A flat, mixed surface poses an awkward chemical problem. Here, oily isoleucine and methionine side chains sit among lysines, an arginine and glutamates. A binder has to cover the greasy part without stranding the charges around it, and every residue is close to something of the opposite character.

The target is a secretion system C-terminal sorting domain-containing protein from unclassified Bacteroidota, and the sequence may be one domain of it. The binder is an antibody Fv made of VH and VL, each numbered sequentially from its first residue. All structures and affinity outcomes below were computed; nothing was measured, so whether any of these designs really binds is unknown.

Target sequence: MIVHPNPASSMLFVKLPGGLNALEIRITDIMGKHIQTISPQAAFSELSFPIQLENGLYFIEALNKTSILARQKIMIVK

Starting Fv, the first baseline: VH: EVKLVESGGGLVQPGGSLSLSCAASGFILGDYIMTWVRQPPGKALEWLALIATEYEEDTTEYSASVKGRFTISRDNSQSILYLQMNALRAEDSATYYCTRLRQGIGAMDYWGQGTTLTVSS VL: DIQMTQSPASLSVSVGETVTITCRATKNIGNDLAWYQQKQGRSPQLLVYAASILEDGVPSRFSGSGSGTQFSLRINSLQSEDFGNYYCQHTDKVPLTFGGGTKLEIK

Predicted structure:
């Protein structure tokens, strides 16, 4: 999984490797709090969405029904 | 039973260095977010540093008061948390606690007994 | 950074009284607040998390309340083992700042 830009400010772009089928994208903070969840209506190779996050470190997780398929650390710098 | 035991405190001169250890038992250390908190004699608690789970790449964060001087780390296979302290100052004199942070909530549900650092000439 | 203002700094009270300690945050933190008790010579222990949820094993005479920027810890029918220091802490985001503490003393 590739998440860009990193650092990010207002938008995130999430690219999944071929063969992964994510049902949602979840953003958590460093303490594991769920900050934002995106549930795309269809399978995607690349997804973009706006963010309004404070400066700091976050984790972007791609999930199916039962497991985390991929995780990437991002930095928010506004 | 969850248990945290700090060690390595002592007397250090200003500008010196010291490494604290925290032996963790009763849980898998790498599955949990861990912190260090200090308390100067007769004063309030101050959070110093955090290390996230191994699934969060053991990512660290520091308070402004210690960033650049202190390093939190751990050996998940030996179940030991560390705090490396460099460039010590008199204001670093305190009892130091390791804590376990409850993921998703942020409260510190387990604390060790503490180890005391004194920085004086 | 979010600062926590805790009051009063100290209280002198008798066994059997009801005590209220307050904590104010400089920003809205929802329910992301914890309370700790520290008896003299001991490490802190978690009393309350998520502003109002008692940690397991904490007596029901303790209760937490509040949301947003203002929070309270109440101790009904104070017992001799309740004397010591009390700290609030926000759990919203790093840095995880504590209140200045409240020393609860026997009158």
């Amino acid at each position: 999984m590739i998440v860009h830009p990193n650092p990010a400010s207002s938008m995130l772009f999430v690219k999944l490797p071929g063969g992964l089928n994510a049902l949602e994208i979840r953003i958590t903070d460093i303490m594991g709090k769920h900050i934002q969840t995106i549930s795309p209506q269809a399978a995607f190779s690349e997804l973009s969405f706006p963010i309004q996050l404070e400066n700091g470190l976050y984790f972007i997780e791609a999930l199916n029904k039962t497991s985390i398929l991929a995780r990437q650390k991002i930095m928010i710098v506004k | 039973e969850v248990k945290l035991v700090e060690s390595g405190g002592g007397l250090v001169q200003p500008g010196g260095s010291l490494s604290l250890s925290c032996a963790a038992s009763g849980f898998i250390l790498g599955d949990y977010i861990m912190t260090w908190v200090r308390q100067p004699p007769g004063k309030a608690l101050e959070w110093l540093a955090l290390i996230a789970t191994e699934y969060e790449e053991d990512t660290t964060e520091y308070s402004a008061s210690v960033k650049g001087r202190f390093t939190i780390s751990r050996d998940n296979s030996q179940s030991i948390l560390y705090l490396q302290m460099n460039a010590l100052r008199a204001e670093d004199s305190a009892t130091y606690y390791c804590t376990r942070l409850r993921q998703g909530i942020g409260a510190m549900d387990y604390w060790g007994q503490g180890t005391t650092l004194t920085v004086s000439s | 950074d979010i600062q926590m203002t805790q009051s009063p700094a100290s209280l002198s009270v008798s066994v059997g009284e009801t005590v209220t300690i307050t904590c104010r945050a400089t920003k809205n933190i929802g329910n992301d607040l914890a309370w700790y008790q520290q008896k003299q010579g001991r490490s802190p222990q978690l009393l309350v998390y998520a502003a109002s949820i008692l940690e397991d094993g904490v007596p029901s005479r303790f209760s937490g309340s509040g949301s947003g920027t203002q929070f309270s810890l109440r101790i009904n029918s104070l017992q001799s083992e309740d004397f010591g220091n009390y700290y609030c802490q926000h759990t919203d985001k790093v840095p995880l700042t504590f209140g200045g503490g409240t020393k609860l003393e026997i009158k």

In the starting model, VH I33 and L101 packed on target M31, while VH L50 and T59 and VL V94 covered target I30. VL L96 also packed on M31. Around this oily center, VL D32 paired with target K33, VL K93 paired with target E54, and VH T59 hydrogen-bonded to target K73.

### VL N31K with D32N

Both mutations fell in CDR-L1. N31 had no steady target contact, whereas D32 formed a salt bridge with target K33. Predicted affinity decreased for this mutant, and the baseline stayed as it was. K31 found no steady partner, and N32 only grazed K33. VH L101 and G104 also lost their contacts with M31, although VH Y55 gained some with E61, I68 and R71. A likely factor is charge: neutral asparagine cannot form a salt bridge with lysine.

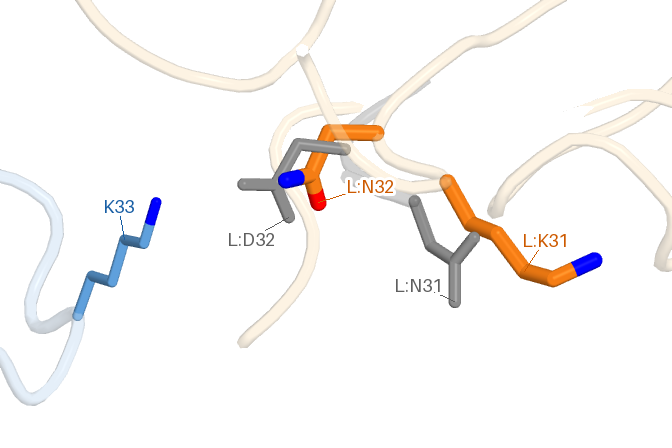
VL N31K and D32N near target K33, with the old side chains gray, the new ones orange and the target's residues blue. Dashes in these pictures mark polar contacts in a single prediction; only those that persist from model to model count as bonds in the text.

### VH A52W with E56Y

These two CDR-H2 mutations replaced A52, which made slight contact with target I30, and E56, which packed on target F59. The mutant was expected to reduce affinity sharply, so the baseline was kept. The model gave no dependable placement for either new side chain. Tryptophan is far larger than alanine, so crowding near I30 is a plausible cause, but the pair was not separated.

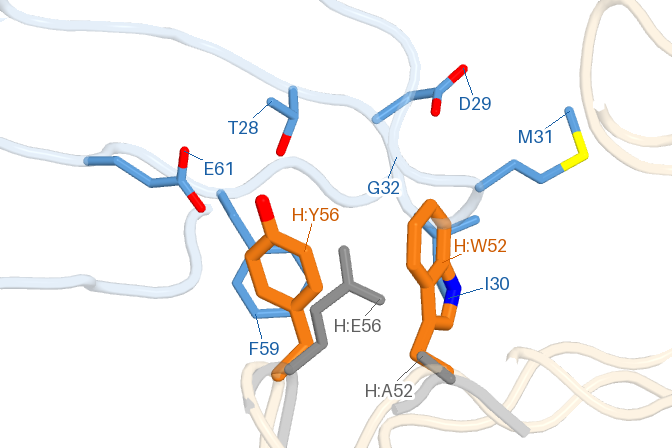
VH A52W and E56Y, laid onto the earlier design's pose, near target I30, F59 and E61.

### VH L50N with VL D92G and K93R

VH L50 packed on target I30. In CDR-L3, the backbone of D92 hydrogen-bonded to target K33, and K93 formed a salt bridge with target E54. The predicted effect of the triple mutant was strongly negative, and the baseline did not change. Its contacts could not be modelled reliably. Polar asparagine probably suited oily I30 less well than leucine, though any of the three mutations may have contributed.

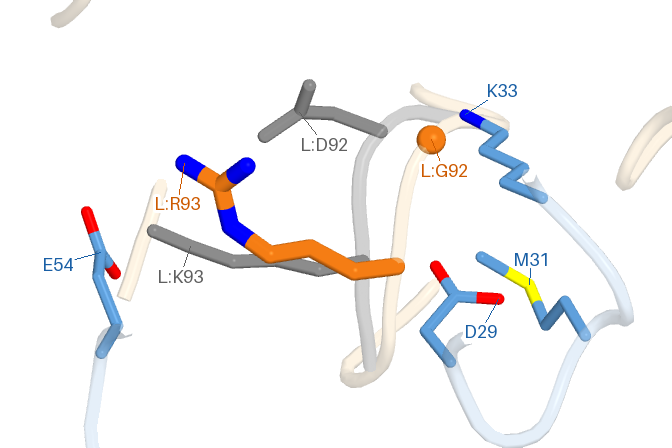
VL D92G and K93R, laid onto the earlier design's pose, near target K33 and E54.

### VH E57V and G104A with VL T91D

VH E57 lay close to target K73 without firm contact. VH G104 paired backbone to backbone with target M31, and the backbone of VL T91 hydrogen-bonded to target K33. Predicted affinity dropped steeply, leaving the baseline in place. No trustworthy arrangement emerged for the new residues. E57V did remove a negative charge near a lysine, which may have hurt, but the blame cannot be divided among the three.

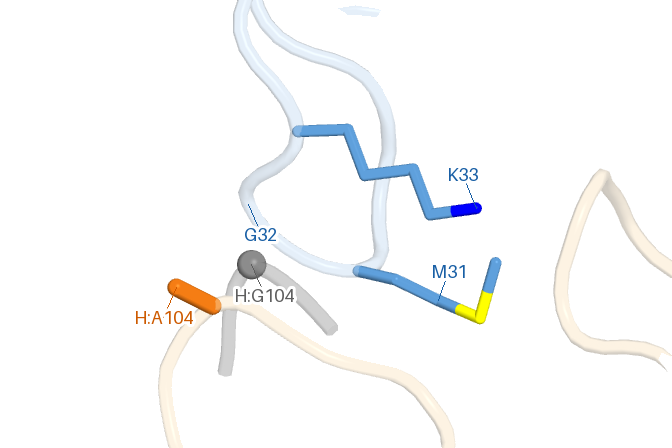
VH G104A, laid onto the earlier design's pose, near target M31, G32 and K33.

### VH E56I and I105D with VL T91Y

VH E56 packed on target F59, VH I105 had no steady contact, and VL T91 offered its backbone hydrogen bond to target K33. This mutant was expected to reduce affinity, and the baseline carried on unchanged. The model did not settle how the three new residues met the target, so the contacts do not explain the loss.

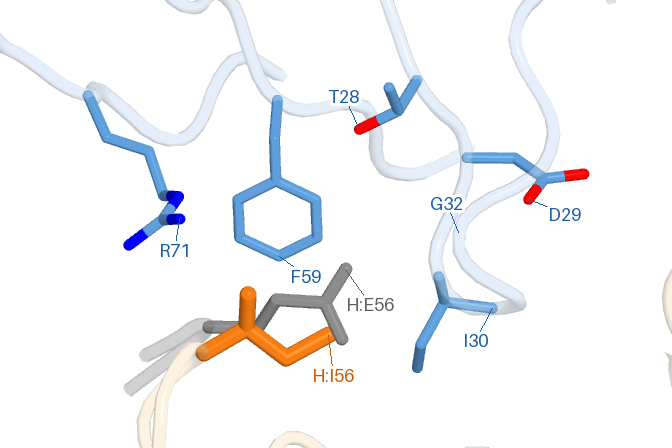
VH E56I near target T28, I30, F59 and R71.

### VH Y55F with VL D92G

The backbone of VH Y55 hydrogen-bonded to target R71, and that of VL D92 to target K33. The predicted effect was negative, and the baseline remained. F55 kept the backbone bond to R71 and packed on I68 and R71. VH L50 also reached M31. G92, however, lost its hydrogen bond and made only light contact with D29, M31 and K33. That loss is the visible deficit, but with two mutations made together it does not settle the cause.

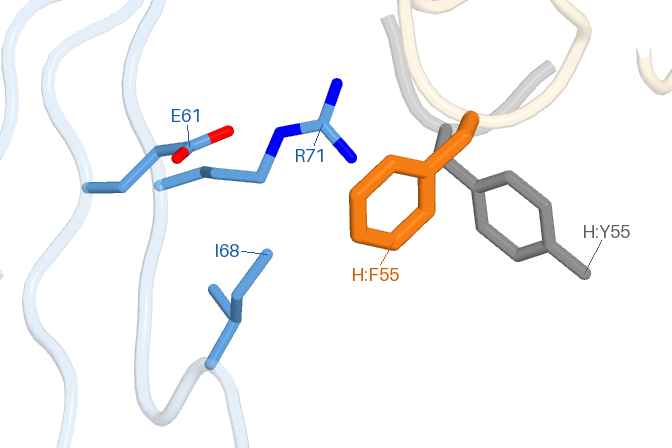
VH Y55F near target E61, I68 and R71.

### VH L50S with VL L96F

Two leucines were replaced: VH L50, which packed on target I30, and VL L96, which packed on target M31. Predicted affinity decreased greatly, so neither mutation was carried forward. The modelled contacts were too uncertain to read. Serine is small and polar, so it probably covered I30 poorly. The effect of L96F cannot be told apart from it.

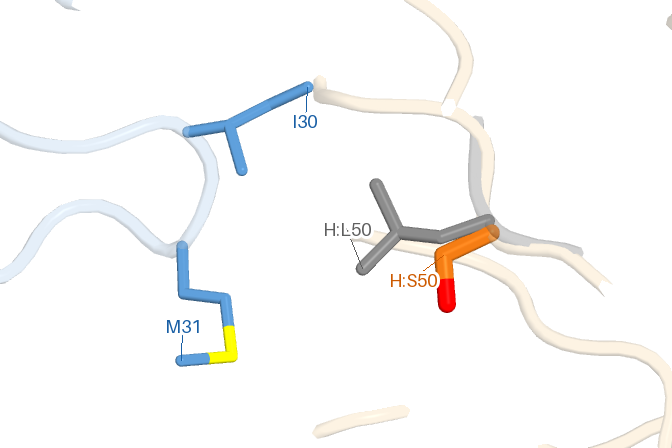
VH L50S, laid onto the earlier design's pose, near target I30 and M31.

### VL V94L

V94 in CDR-L3 packed on target I30, and this mutation was made alone. It was expected to enhance affinity, and the mutant became the new baseline. L94 kept the contact with I30 and added M31. Leucine's larger nonpolar side chain probably covered more of the oily patch.

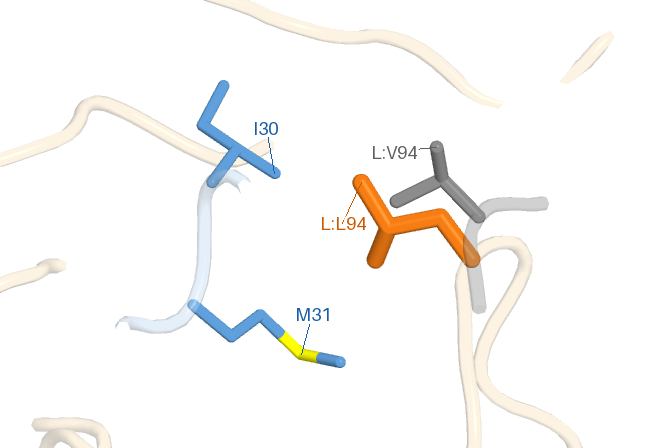
VL V94L near target I30 and M31.

### VH E56Y with VL D92K

VH E56 packed on target F59. In the new baseline, VL D92 held target K33 through both a backbone hydrogen bond and a salt bridge. The predicted effect of the double mutant was positive, and it became the baseline. Y56 still packed on F59 and added hydrogen bonds to T28 and E61, while the neighboring VH Y55 gained contacts with E61 and I68. K92 merely brushed M31 and K33. Tyrosine's mix of aromatic and polar character may suit this spot, but the pair alone could not show which mutation helped.

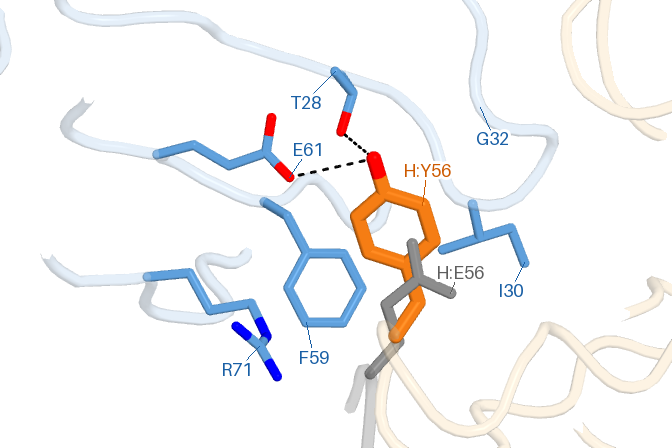
VH E56Y near target T28, F59, E61 and R71.

### VH Q103F with VL L94Y

VH Q103 lightly touched target M31 and G32, and VL L94 packed on I30 and M31. Predicted affinity decreased sharply, and the baseline was retained. F103 packed on M31 and G32, and the Y94 side chain hydrogen-bonded to the backbone of target L57 while still packing on I30. Yet Y94 no longer packed on M31, nor did VH L50. Losing that nonpolar cover may have outweighed the gains, though the two mutations were not separated.

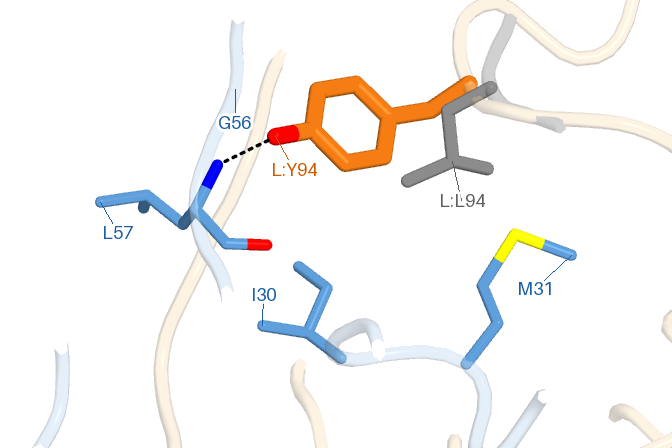
VL L94Y near target I30, M31 and L57.

### VH G104S with I105V

G104 paired backbone to backbone with target M31, and I105 lay lightly against target K33. Predicted affinity was essentially unchanged, so the baseline stayed. S104 kept the M31 pairing, its side chain hydrogen-bonded to the backbone of G32, and its backbone bonded to K33. The backbone of V105 also bonded to K33. The contacts do not explain why these additions brought no predicted gain.

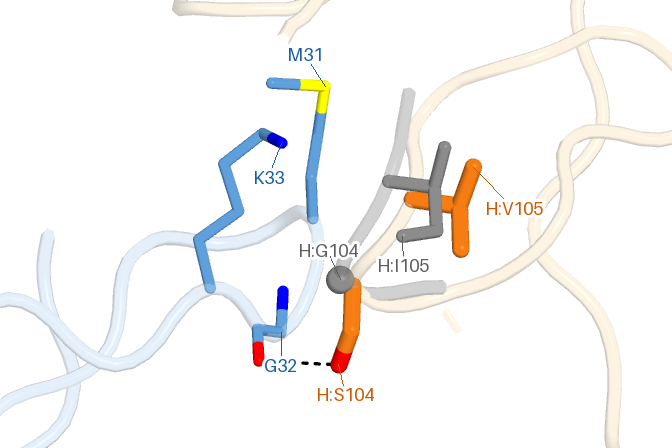
VH G104S and I105V near target M31, G32 and K33.

### VH L50R with T59K

In the baseline, L50 packed on target I30 and M31, and T59 packed on I30. This double mutant was expected to reduce affinity severely, and it was not carried forward. Neither new side chain had a reliable modelled position. Both mutations added positive charge, and repulsion from nearby target K73 is one plausible reason.

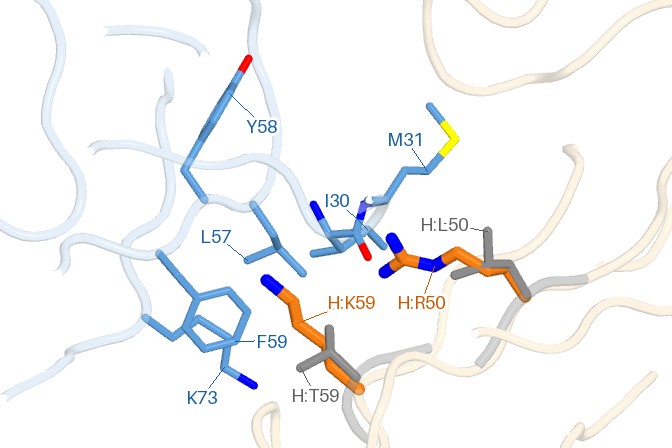
VH L50R and T59K, laid onto the earlier design's pose, near target I30, M31 and K73.

### VH G104W with VL K92W

VH G104 held its backbone pairing with target M31, while VL K92 only skimmed M31 and K33. The predicted effect was negative, and the baseline was unchanged. W104 preserved the M31 pairing, and W92 packed on K33 and gained a backbone hydrogen bond to it. On paper these contacts look no poorer, so they do not explain the decline.

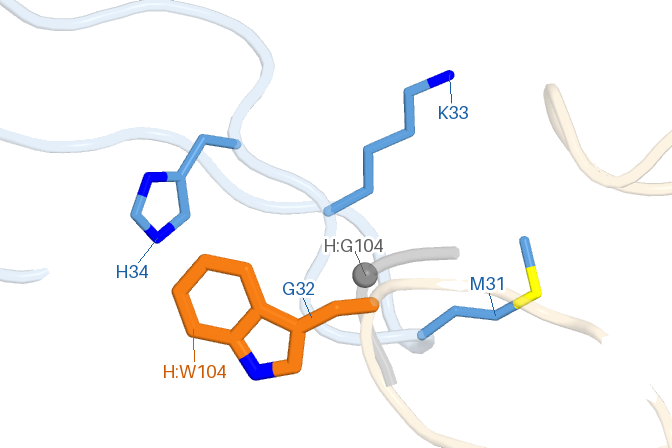
VH G104W near target M31, G32 and K33.

### VH Y56I

This single mutation tested the tyrosine that hydrogen-bonded to target T28 and E61 and packed on F59. Predicted affinity decreased, so Y56 stayed in the baseline. I56 packed on F59 and R71, but both hydrogen bonds vanished. VH Y55 also lost its E61 contacts and VH L50 its packing on M31, while VH A52 and T59 gained packing on I30 and F59 respectively. Isoleucine has no polar group to replace tyrosine's hydroxyl, which probably mattered here.

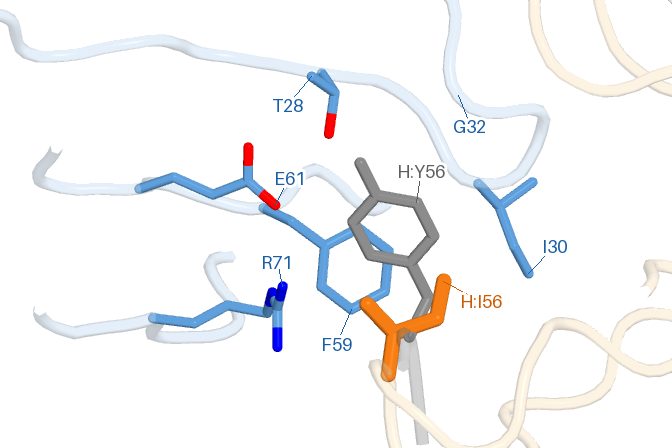
VH Y56I near target T28, F59, E61 and R71.

### VH Q103E

Q103 rested lightly on target M31 and G32. Replacing it alone left predicted affinity about level, and the baseline was kept. E103 made the same light contacts. The added negative charge probably mattered little because this side chain was not firmly engaged.

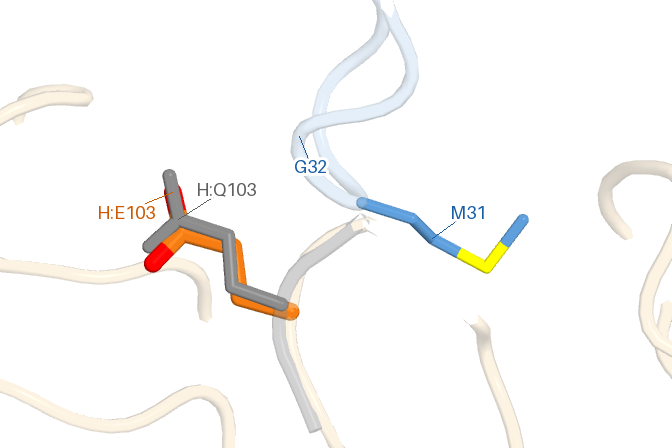
VH Q103E near target M31 and G32.

### VH T59R

T59 packed on target I30, and it was the only residue changed. The mutation was expected to reduce affinity drastically, leaving the baseline as before. R59 packed on L57 and K73, placing two positive charges close together. VH I105 gained a backbone hydrogen bond to K33, but VH Y56 lost its bond to E61 and VH E57 its packing on F59. Charge repulsion at K73 is the likeliest reason.

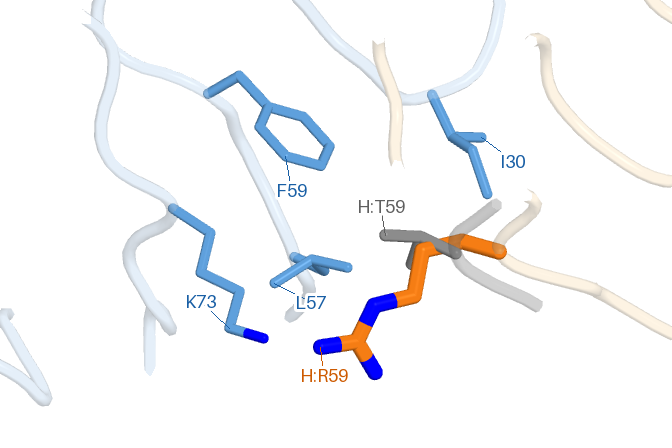
VH T59R near target I30, L57 and K73.

### VH Y55H and L101Y with VL L94V

VH Y55 hydrogen-bonded to target E61, packed on E61, I68 and R71, and gave R71 a backbone hydrogen bond. VH L101 lightly touched M31, and VL L94 packed on I30 and M31. The predicted effect was close to neutral, so the baseline held. H55 kept hydrogen bonds to E61 and R71, and Y101 touched M31 as lightly as before. V94 retained only slight contact with M31. VH L50 lost I30 and Y56 lost both hydrogen bonds, while the VH Q103 side chain gained one to the backbone of M31. Gains and losses may have offset one another.

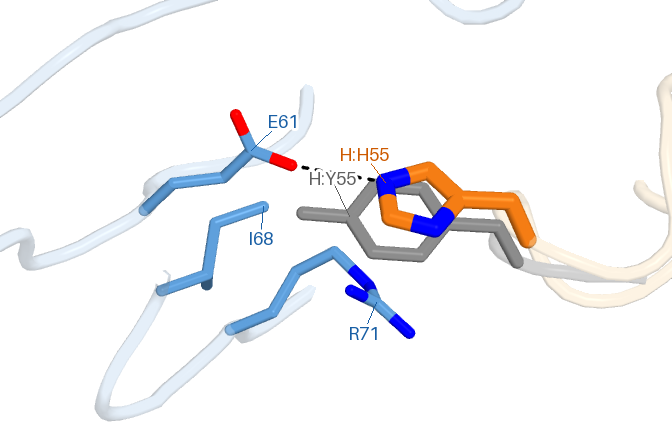
VH Y55H near target E61, I68 and R71.

### VH E54K, Y55A and D109L

Neither E54 nor D109 had a steady target contact. Y55 had the E61, I68 and R71 contacts described above. Predicted affinity increased, and this triple mutant became the new baseline. K54 and L109 still made no steady contact, and A55 kept only the backbone hydrogen bond to R71. Y56, however, now also packed on T28, I30 and R71. Alanine's small size may have given Y56 room to do so, but the credit cannot be assigned to one mutation.

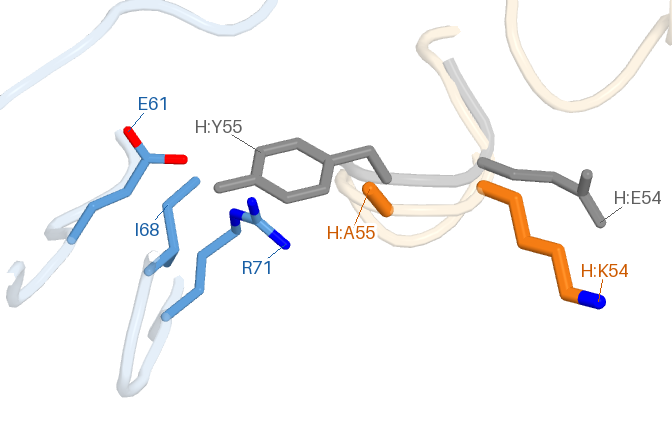
VH E54K and Y55A near target E61, I68 and R71.

### The overall best

That last mutant was the best design overall, with predicted affinity far above the start. It carried VH E54K, Y55A, E56Y and D109L, and VL D92K and V94L.

Final Fv: VH: EVKLVESGGGLVQPGGSLSLSCAASGFILGDYIMTWVRQPPGKALEWLALIATKAYEDTTEYSASVKGRFTISRDNSQSILYLQMNALRAEDSATYYCTRLRQGIGAMLYWGQGTTLTVSS VL: DIQMTQSPASLSVSVGETVTITCRATKNIGNDLAWYQQKQGRSPQLLVYAASILEDGVPSRFSGSGSGTQFSLRINSLQSEDFGNYYCQHTKKLPLTFGGGTKLEIK

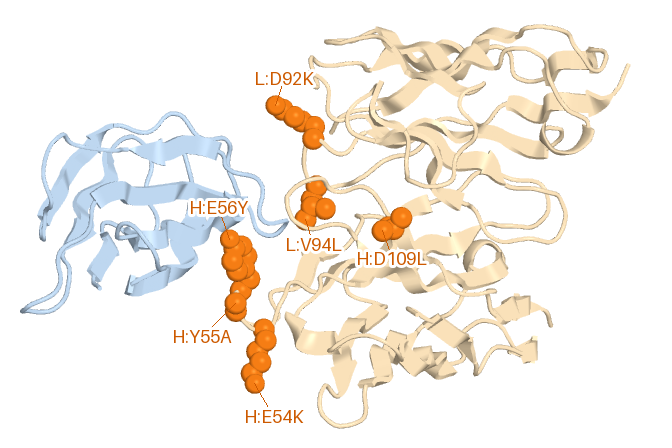
The whole final complex, with the target pale blue, the binder pale orange and the side chains that differ from the start shown as orange spheres.

### What this target wants from a binder

The predictions favor nonpolar cover over target I30 and M31. VH I33 and L50 and VL L94 and L96 supplied it in the final model. At VH 50, asparagine, serine and arginine all appeared in sharply weaker mutants, though always with other mutations. At VL 94, leucine beat valine when tested alone, but valine returned in a triple mutant without a clear loss.

VH 56 favored tyrosine, which can both pack and hydrogen-bond; the direct swap to isoleucine was predicted to be worse. Next to it, VH 55 seemed to need little side chain, since its backbone bond to R71 survived as tyrosine, phenylalanine, histidine and alanine.

Charges should be matched. VL D32 faced K33, VL K93 faced E54 and VH E57 faced K73, and combinations that altered these residues all lost predicted affinity. At VH 59, small, polar threonine is the safer choice: arginine alone was strongly unfavorable beside K73, and lysine failed in a pair.

VH G104 and VL T91 contributed backbone hydrogen bonds. Serine at 104 looked tolerable, while alanine and tryptophan there, and aspartate and tyrosine at VL 91, came only in weaker combinations. VL 92 remains unclear: lysine was part of an improved pair, while glycine and tryptophan sat in weaker mutants. Above all, the predictions advise against adding positive charge near K73 or giving up oily cover on I30 and M31, and they show that extra contacts alone do not guarantee a gain.